# Side-chain changes in a minibinder against TrmJ

The target was the tRNA (cytidine/uridine-2'-O-)-methyltransferase TrmJ from Alphaproteobacteria: MEQKLEAKNKHPCFILVRPQMGENIGAAARAMWNFGIERMRVVSPRDGWPNQKAVAMASGAGRLLDEALIFPTFEEAIADQNFVFATTARPRDLIKPIYSPKEANRLAVSKISKGQNVGFVFGPERSGLENSDIVKANAIISVPVNEHFPSLNLAQCVLVLAYEWMLNLNNSDIDSPTSDQSNVVSNMQVEKLCNYFEENLEEVGFFYPEDKAESMKTNFRNMWSRMPLTNSDVQIFYGMLRQLLRANKKS

The starting design was a 63-residue minibinder: SKEKREFASKILTQFFMPVKLKVLNEPKGKKRYREVVEDILEFAKHLGNKELQEQAKELLAKI

Predicted structure:
């Protein structure tokens, strides 16, 4: 049990969101296995699961599909992750740290060596990730491409990230994880804290006018997801807001 | 209303203080939290809270 969890924590988790073509899923599994990445998660695959075309295309990587975790929502797929990268080729209004594939994998190696769970997220072939997905990620990976032909196939994008993982693994000393895991918050904990602030701000009419309220909430959530919070930080934010709310009731 | 805006300002000010400490005291805090302080400045402008705007601007000037 401990060895299984340790092996799964030695590399990033690759998360395919609403993938459309089974052939692309299978090719992605091959790309992952070629570079030693064994953990695949799939969110709401268009053609359901299991996918016979994915199995056929995976060839020698079929075990990755057999062991893949299937989720109905993106939130559930990243709930246990400490840091999540979203891949996107399109400009966004959201302000997040942007990394190259090389930089993202260097950061992932560092975080994984400290016992953190790291996810790389890939969107549907035709539409890519939605802003509602990206706002939940901690950072963005921008794959450098020819600006005159910027589209990458899902499996090609996976291959680029998996290759860079292997390169960065070889360029760093990966030690056993330290015992510092207790300080790192999960995405679930950050989301709960964000909701607590958002609800109280909404009650006092902070998110106005109505036609701008949703974009303001999106910006607010994006702000929270960028912060590298510890458990101590979360308690400080909760405590400060809770005391302010008590003081307001007495006034 | 004025009372609601004042309470929203108190909430935002309580949020700003831990962020300010991270900018000033943590390694890489200036780089990691600059955009968060910029977001707080915009939220303070949205509320018309000039004191918080000035505090956020002062902090950004140190970055």
């Amino acid at each position: 049990m401990e060895q299984k969890l340790e092996a799964k924590n030695k590399h990033p988790c690759f998360i395919l969101v609403r993938p459309q073509m089974g052939e692309n899923i299978g090719a992605a599994a091959r790309a992952m296995w070629n570079f030693g990445i064994e953990r695949m998660r799939v969110v709401s695959p268009r053609d359901g699961w299991p996918n016979q075309k994915a199995v056929a295309m995976a060839s020698g990587a079929g075990r990755l599909l057999d062991e893949a975790l299937i989720f109905p929502t993106f939130e559930e797929a990243i709930a246990d992750q400490n840091f999540v990268f979203a891949t996107t080729a399109r400009p966004r209004d959201l302000i997040k740290p942007i990394y190259s594939p090389k930089e993202a994998n260097r950061l992932a190696v560092s975080k994984i060596s400290k016992g953190q769970n790291v996810g790389f997220v890939f969107g549907p072939e035709r539409s890519g990730l939605e802003n509602s997905d990206i706002v939940k990620a901690n950072a963005i990976i921008s794959v450098p491409v020819n600006e005159h032909f910027p589209s990458l196939n899902l499996a090609q994008c996976v291959l680029v990230l998996a290759y860079e993982w292997m390169l960065n693994l070889n360029n760093s000393d990966i030690d056993s994880p330290t015992s510092d895991q207790s300080n790192v918050v999960s995405n679930m904990q950050v989301e709960k804290l964000c909701n607590y602030f958002e609800e109280n701000l909404e009650e006092v009419g902070f998110f106005y006018p109505e036609d701008k309220a949703e974009s303001m909430k999106t910006n607010f959530r994006n702000m929270w997801s960028r912060m590298p919070l510890t458990n101590s930080d979360v308690q400080i934010f909760y405590g400060m807001l809770r005391q302010l709310l008590r003081a307001n009731k007495k006034s | 209303s004025k009372e609601k805006r004042e309470f929203a300002s108190k909430i935002l000010t309580q949020f700003f203080m831990p962020v300010k400490l991270k900018v000033l005291n943590e390694p890489k805090g200036k780089k990691r939290y600059r955009e968060v302080v910029e977001d707080i400045l915009e939220f303070a402008k949205h509320l018309g809270n000039k004191e918080l705007q000035e505090q956020a601007k002062e902090l950004l000037a140190k970055i």

The site was largely helical and hydrophobic. Binder helix 1 lay against target residues including Phe197, Phe237 and Leu244, while helix 2 covered Phe206, Phe220 and Met223. Salt bridges joined binder Lys22 to target Asp233 and binder Asp39 to target Arg226.

All structures and binding outcomes described here were computed, and none was measured. Each variant was built from, and compared with, the best design so far, called the parent.

## Variant 1: Lys4 to Glu

Changing binder lysine 4 to glutamate severely impaired predicted binding. Lys4 had rested against target Val204, and the variant could not be placed reliably on the target. The shorter hydrocarbon stem or the reversed charge may have been responsible.

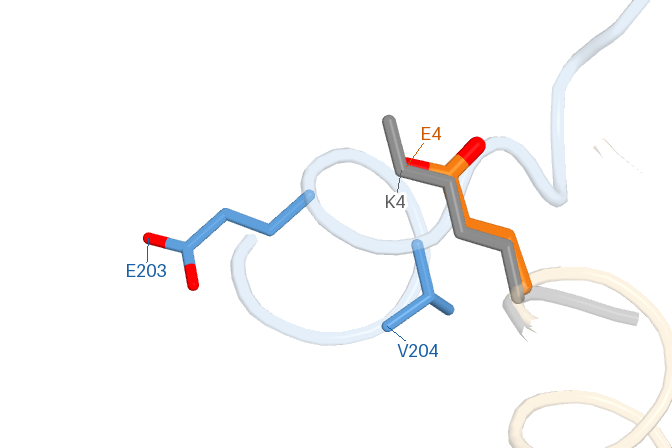
Lysine 4 to glutamate, with the old side chain in gray, the new one in orange, and target Glu203 and Val204 in blue. In every panel, a dashed line is a polar contact in that particular model; the text follows the consensus of the predictions, so the two can differ.

## Variant 2: Gly29 to Asn

When binder glycine 29 was changed to asparagine, predicted binding stayed flat. This loop position, previously without a steady partner, now reached target Pro228. Elsewhere, binder His46 gained a hydrogen bond to the backbone of target Tyr208, while binder Glu35 exchanged its backbone hydrogen bond to target Arg226 for packing. The gains and losses may have cancelled.

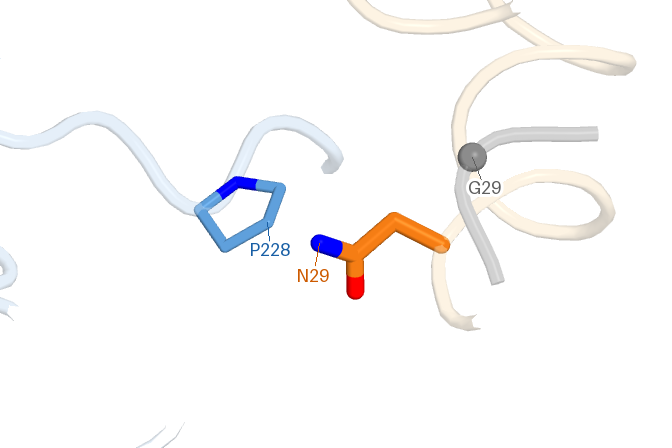
Glycine 29 to asparagine beside target Pro228, with the old binder laid onto the new pose.

## Variant 3: Asp39 to Met, Phe43 to Tyr

The binder carrying aspartate 39 to methionine and phenylalanine 43 to tyrosine fell far below the parent in predicted binding. No dependable arrangement of the complex emerged. Methionine could not preserve the salt bridge to target Arg226, and tyrosine added a hydroxyl to a ring that had sat among nonpolar target Phe206, Phe220 and Met223. Either change could have been costly.

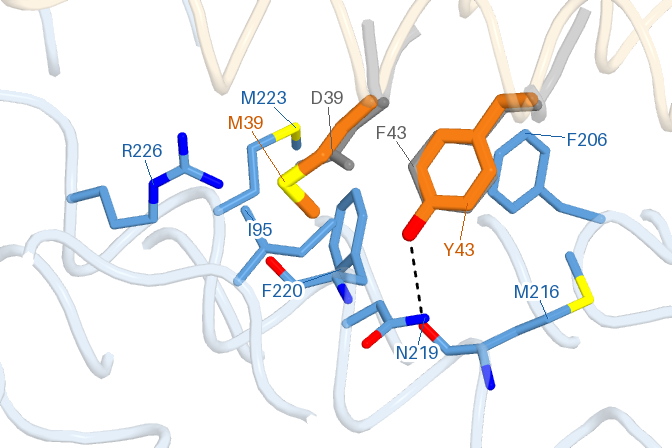
Aspartate 39 to methionine and phenylalanine 43 to tyrosine, with target Phe206, Phe220, Met223 and Arg226.

## Variant 4: Phe7 to Asn, Phe43 to Tyr, Leu47 to Phe

Changing binder phenylalanine 7 to asparagine, phenylalanine 43 to tyrosine and leucine 47 to phenylalanine greatly weakened modelled binding and left the pose uncertain. Phe7 had lain against target Val204, Leu244, Leu245 and Asn248, while binder Phe43 and Leu47 shared target Phe206. Lost hydrophobic surface, a buried hydroxyl and crowding were all possible causes.

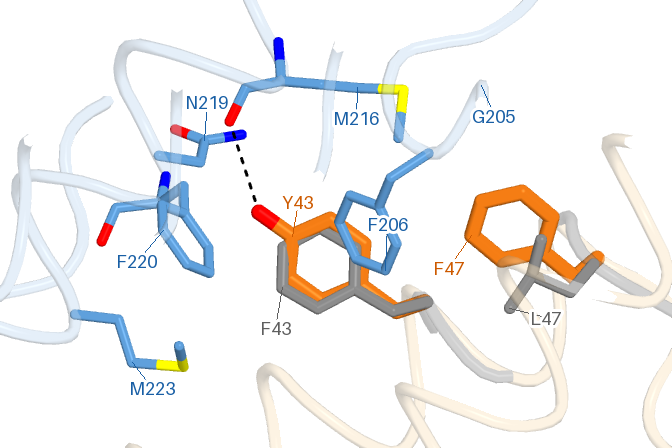
Phenylalanine 43 to tyrosine and leucine 47 to phenylalanine, with target Phe206, Phe220 and Met223.

## Variant 5: Phe7 to His, Arg32 to Phe

When binder phenylalanine 7 was changed to histidine and arginine 32 to phenylalanine, predicted binding dropped sharply, with no convincing placement. Arg32 had only grazed target Pro228, whereas binder Phe7 was well packed. The more polar ring at position 7 was therefore the likelier cause, although it was not tested alone.

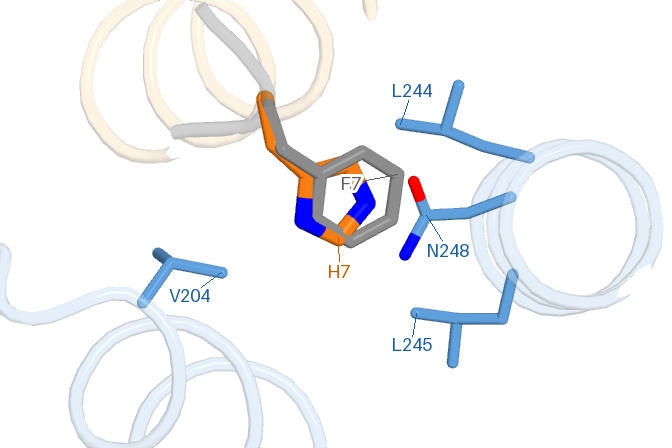
Phenylalanine 7 to histidine, with target Val204, Leu244, Leu245 and Asn248.

## Variant 6: Lys4 to Ile, Phe43 to Met

The binder with lysine 4 to isoleucine and phenylalanine 43 to methionine was predicted to underperform the parent by a wide margin. Its position on the target was unresolved. Both replacements were hydrophobic, so shape may have mattered: isoleucine branches where lysine had extended toward target Val204, and methionine lacks a flat ring to set against target Phe206 and Phe220.

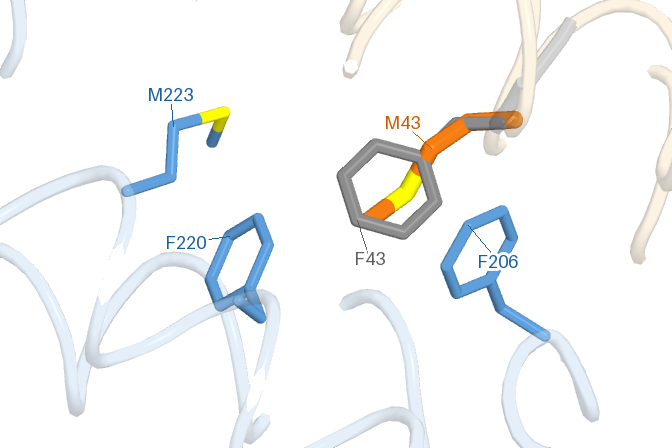
Phenylalanine 43 to methionine near target Phe206, Phe220 and Met223, with the variant laid onto the parent's pose.

## Variant 7: Ala8 to Leu, Lys10 to Leu

Changing binder alanine 8 and lysine 10 to leucine strongly impaired computed binding and gave no trustworthy pose. Ala8 had just brushed target Leu201, Val204 and Phe206, and binder Lys10 had leaned on target Leu244. Leucine may have been too large at position 8, though losing the lysine could also have mattered.

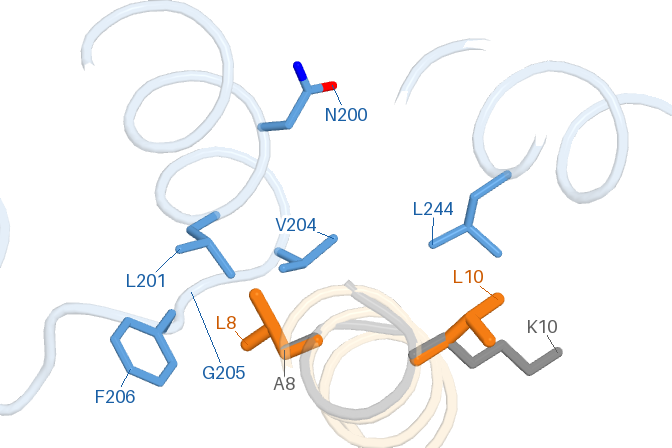
Alanine 8 and lysine 10 to leucine near target Leu201, Val204, Phe206 and Leu244, with the variant laid onto the parent's pose.

## Variant 8: Glu35 to Tyr

When binder glutamate 35 was changed to tyrosine, predicted binding held about level. Tyrosine kept the contact with target Ile95 and the backbone hydrogen bond to target Arg226, and also packed against that arginine. The added contact brought no clear advantage, and the parent was retained.

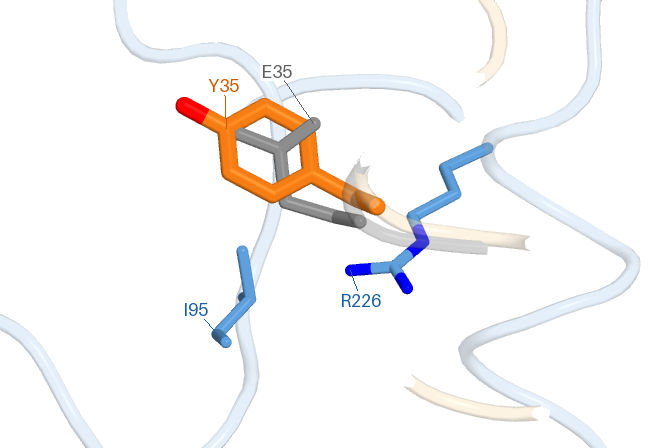
Glutamate 35 to tyrosine, with target Ile95 and Arg226.

## Variant 9: Lys4 to Ser, Phe43 to Val

The binder carrying lysine 4 to serine and phenylalanine 43 to valine trailed far behind the parent in predicted binding. It found no well-defined position. Both side chains were shorter, which probably reduced their reach toward target Val204 and toward target Phe206, Phe220 and Met223, respectively.

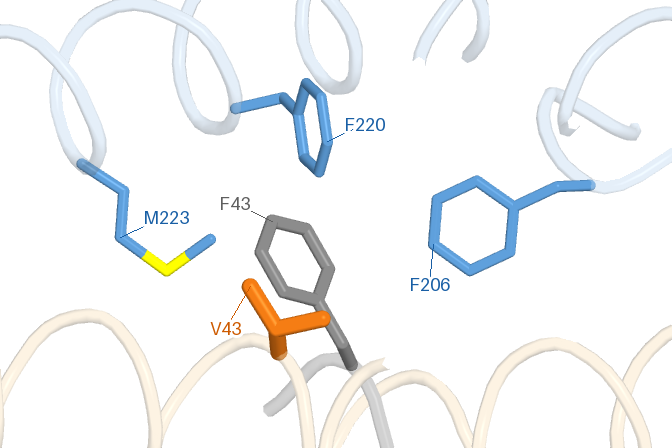
Phenylalanine 43 to valine, with target Phe206, Phe220 and Met223.

## Variant 10: Lys22 to Phe

Changing binder lysine 22 to phenylalanine impaired predicted binding. The ring touched target Asp233 and Phe237, but the salt bridge to Asp233 disappeared, as did the backbone hydrogen bond from binder Glu35 to target Arg226. The new packing apparently did not repay these polar losses.

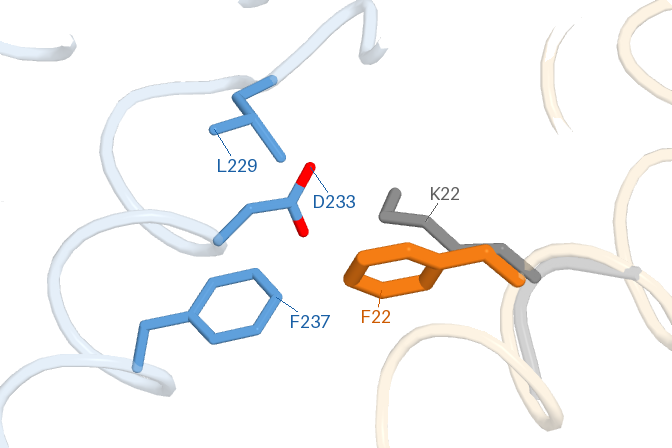
Lysine 22 to phenylalanine, with target Leu229, Asp233 and Phe237.

## Variant 11: Phe15 to Met

When binder phenylalanine 15 was changed to methionine, predicted binding went up. Methionine kept contact with target Phe197, Met223 and Trp224, gave up Met227 and Phe237, and reached Phe220. Binder Leu12 also met target Phe206. A flexible chain may have fitted this aromatic pocket more comfortably than a rigid ring. This variant became the parent.

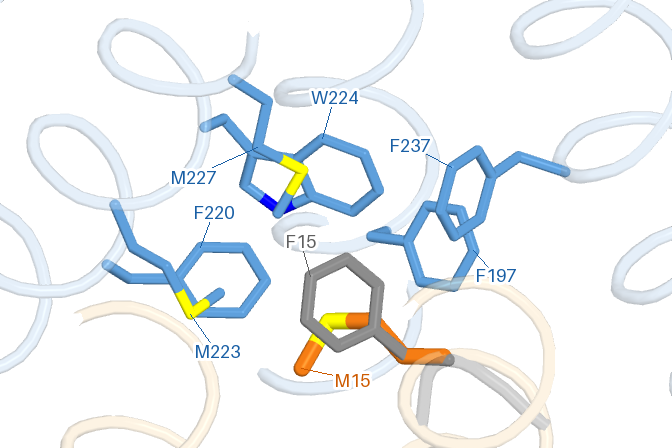
Phenylalanine 15 to methionine, with target Phe197, Phe220, Met223, Trp224, Met227 and Phe237.

## Variant 12: Arg32 to Gln

The binder with arginine 32 to glutamine roughly matched the new parent in predicted binding. Glutamine settled against target Pro228, which arginine had only skimmed. Binder Gln14 gained a hydrogen bond to the backbone of target Met240, and binder Val19 met target Phe237. These additions made no evident difference, and the change was set aside.

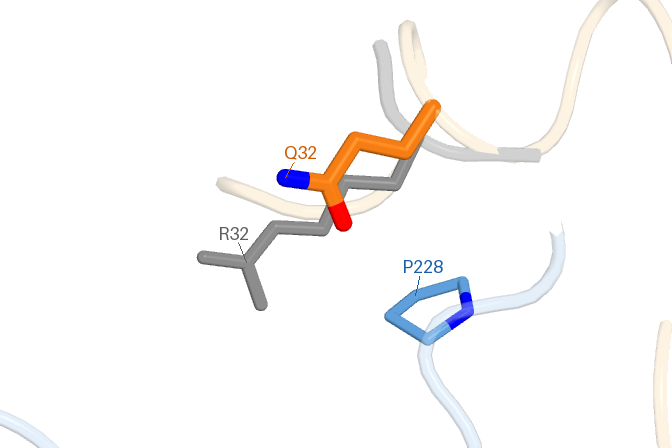
Arginine 32 to glutamine, with target Pro228.

## Variant 13: Pro18 to Ile, Glu35 to Tyr

Changing binder proline 18 to isoleucine and glutamate 35 to tyrosine improved predicted binding, and both changes were carried forward. Like the proline, Ile18 contacted target Ile236, Phe237 and Met240. Binder Glu35 had scarcely reached target Arg226 in this parent, whereas Tyr35 lay against target Ile95, Lys96, Pro97 and Arg226 and made a backbone hydrogen bond to the arginine. Some helix 1 contacts lapsed, including that of binder Met15 with target Phe220.

Proline lacks the backbone amide hydrogen that a regular helix uses, so its replacement may have steadied helix 1. Tyr35 alone had been neutral, but in a different parent, so the credit could not be assigned.

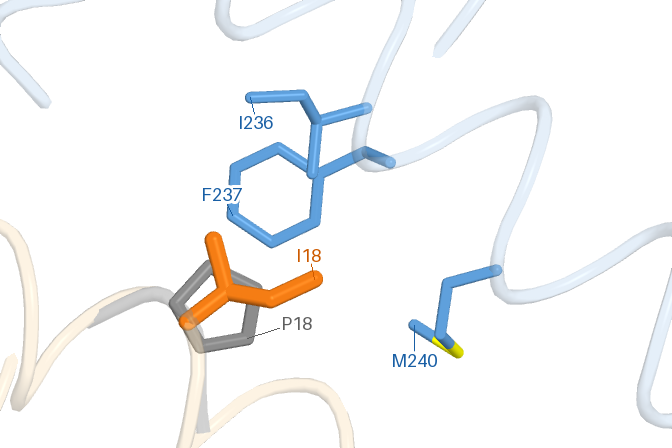
Proline 18 to isoleucine, with target Ile236, Phe237 and Met240.

## Variant 14: Gln14 to Glu, Gly29 to Asn, Arg32 to Gln

When binder glutamine 14 was changed to glutamate, glycine 29 to asparagine and arginine 32 to glutamine, predicted binding rose, and the variant became the parent. Position 14 still lay against target Met240 and Leu244, and binder Asn29 joined position 32 at target Pro228. Binder Tyr33 gained contact with target Met227, and binder His46 with target Phe206, although binder Glu26 came near the like-charged target Asp233.

A closer fit around target Pro228 may have helped. However, the changes at 29 and 32 had each been neutral in earlier parents, and the contacts did not explain what Glu14 contributed.

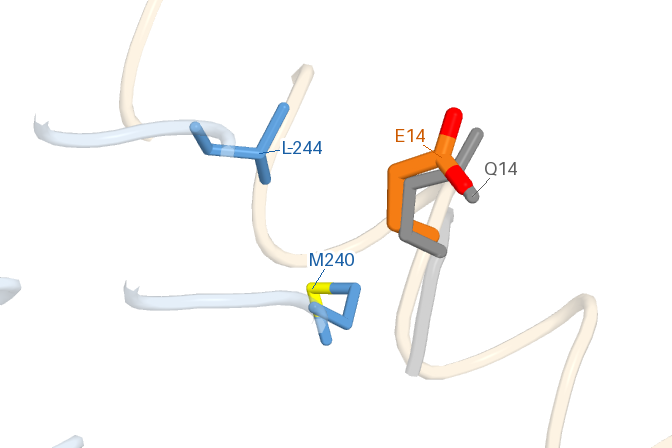
Glutamine 14 to glutamate, with target Met240 and Leu244.

## Variant 15: Glu42 to Phe

The binder with glutamate 42 to phenylalanine stood about even with the parent in modelled binding and was not kept. Glutamate had no consistent target partner, and the ring only grazed target Asn219, probably burying little surface. Binder Phe43 gained contact with target Met216, while binder His46 lost its packing against target Phe206.

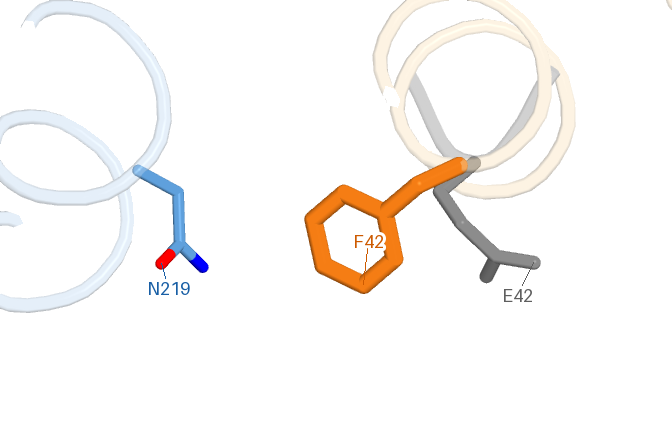
Glutamate 42 to phenylalanine, with target Asn219.

## Variant 16: Lys4 to Pro, Gln32 to Asn, Asp39 to Phe

Changing binder lysine 4 to proline, glutamine 32 to asparagine and aspartate 39 to phenylalanine weakened predicted binding. Positions 4 and 32 kept their respective partners, target Val204 and Pro228. Binder Phe39 spread over target Asn219, Phe220 and Met223 but forfeited the salt bridge to Arg226, which also lost its hydrogen bond with the backbone of binder Tyr35. Trading polar bonds for packing may again have been costly, though proline could also have disturbed helix 1.

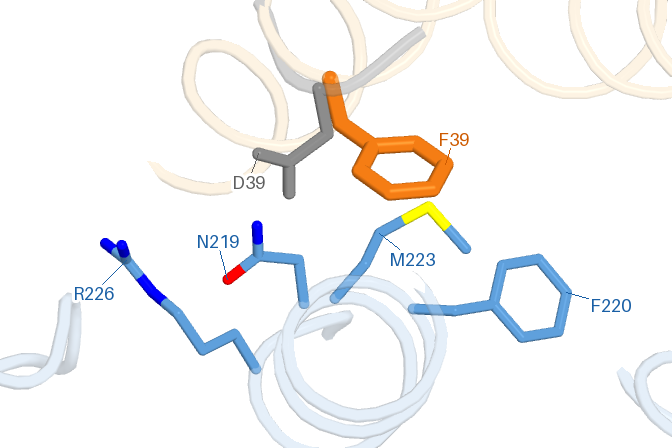
Aspartate 39 to phenylalanine, with target Asn219, Phe220, Met223 and Arg226.

## The final design

The best design overall was variant 14: SKEKREFASKILTEMFMIVKLKVLNEPKNKKQYRYVVEDILEFAKHLGNKELQEQAKELLAKI

It differed from the start by Glu14, Met15, Ile18, Asn29, Gln32 and Tyr35. Its predicted binding was far better, and its interface was modelled with confidence.

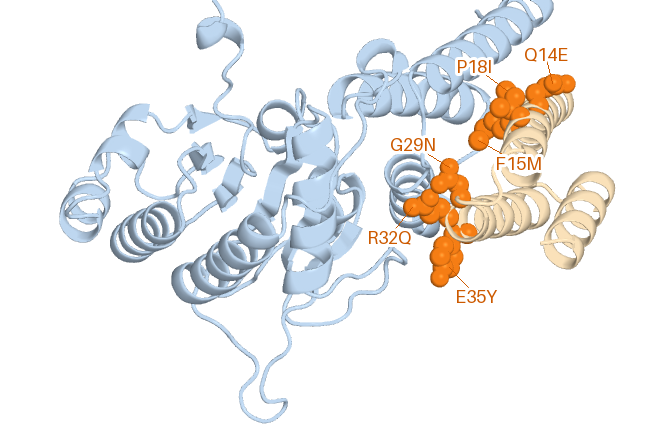
The final complex, with the target in pale blue, the binder in pale orange, and side chains that differ from the start as orange spheres.

## What the target wanted from a binder

On binder helix 1, the predictions favored a hydrophobic face of Phe7, Ile11, Met15 and Ile18, covering target Phe197, Trp224, Phe237, Met240 and Leu244. Flexible methionine at position 15 was the only gain traced to a single change.

On helix 2, the favored design set Val36 against target Met223 and Met227, and gathered Phe43, His46 and Leu47 around target Phe206. Binder Asn29, Gln32 and Tyr33 surrounded target Pro228, while binder Tyr35 lay against target Ile95 and Arg226. The predictions also favored keeping a positive side chain at binder position 22 for target Asp233 and a negative one at 39 for target Arg226.

They argued against trading those salt bridges for hydrophobic bulk, and against glutamate at binder position 4. Polar residues at 7, a larger residue at 8 and replacements for Phe43 also looked risky, although these were tried only alongside other changes. Extra contacts at the rim of the interface were not, by themselves, enough to improve predicted binding.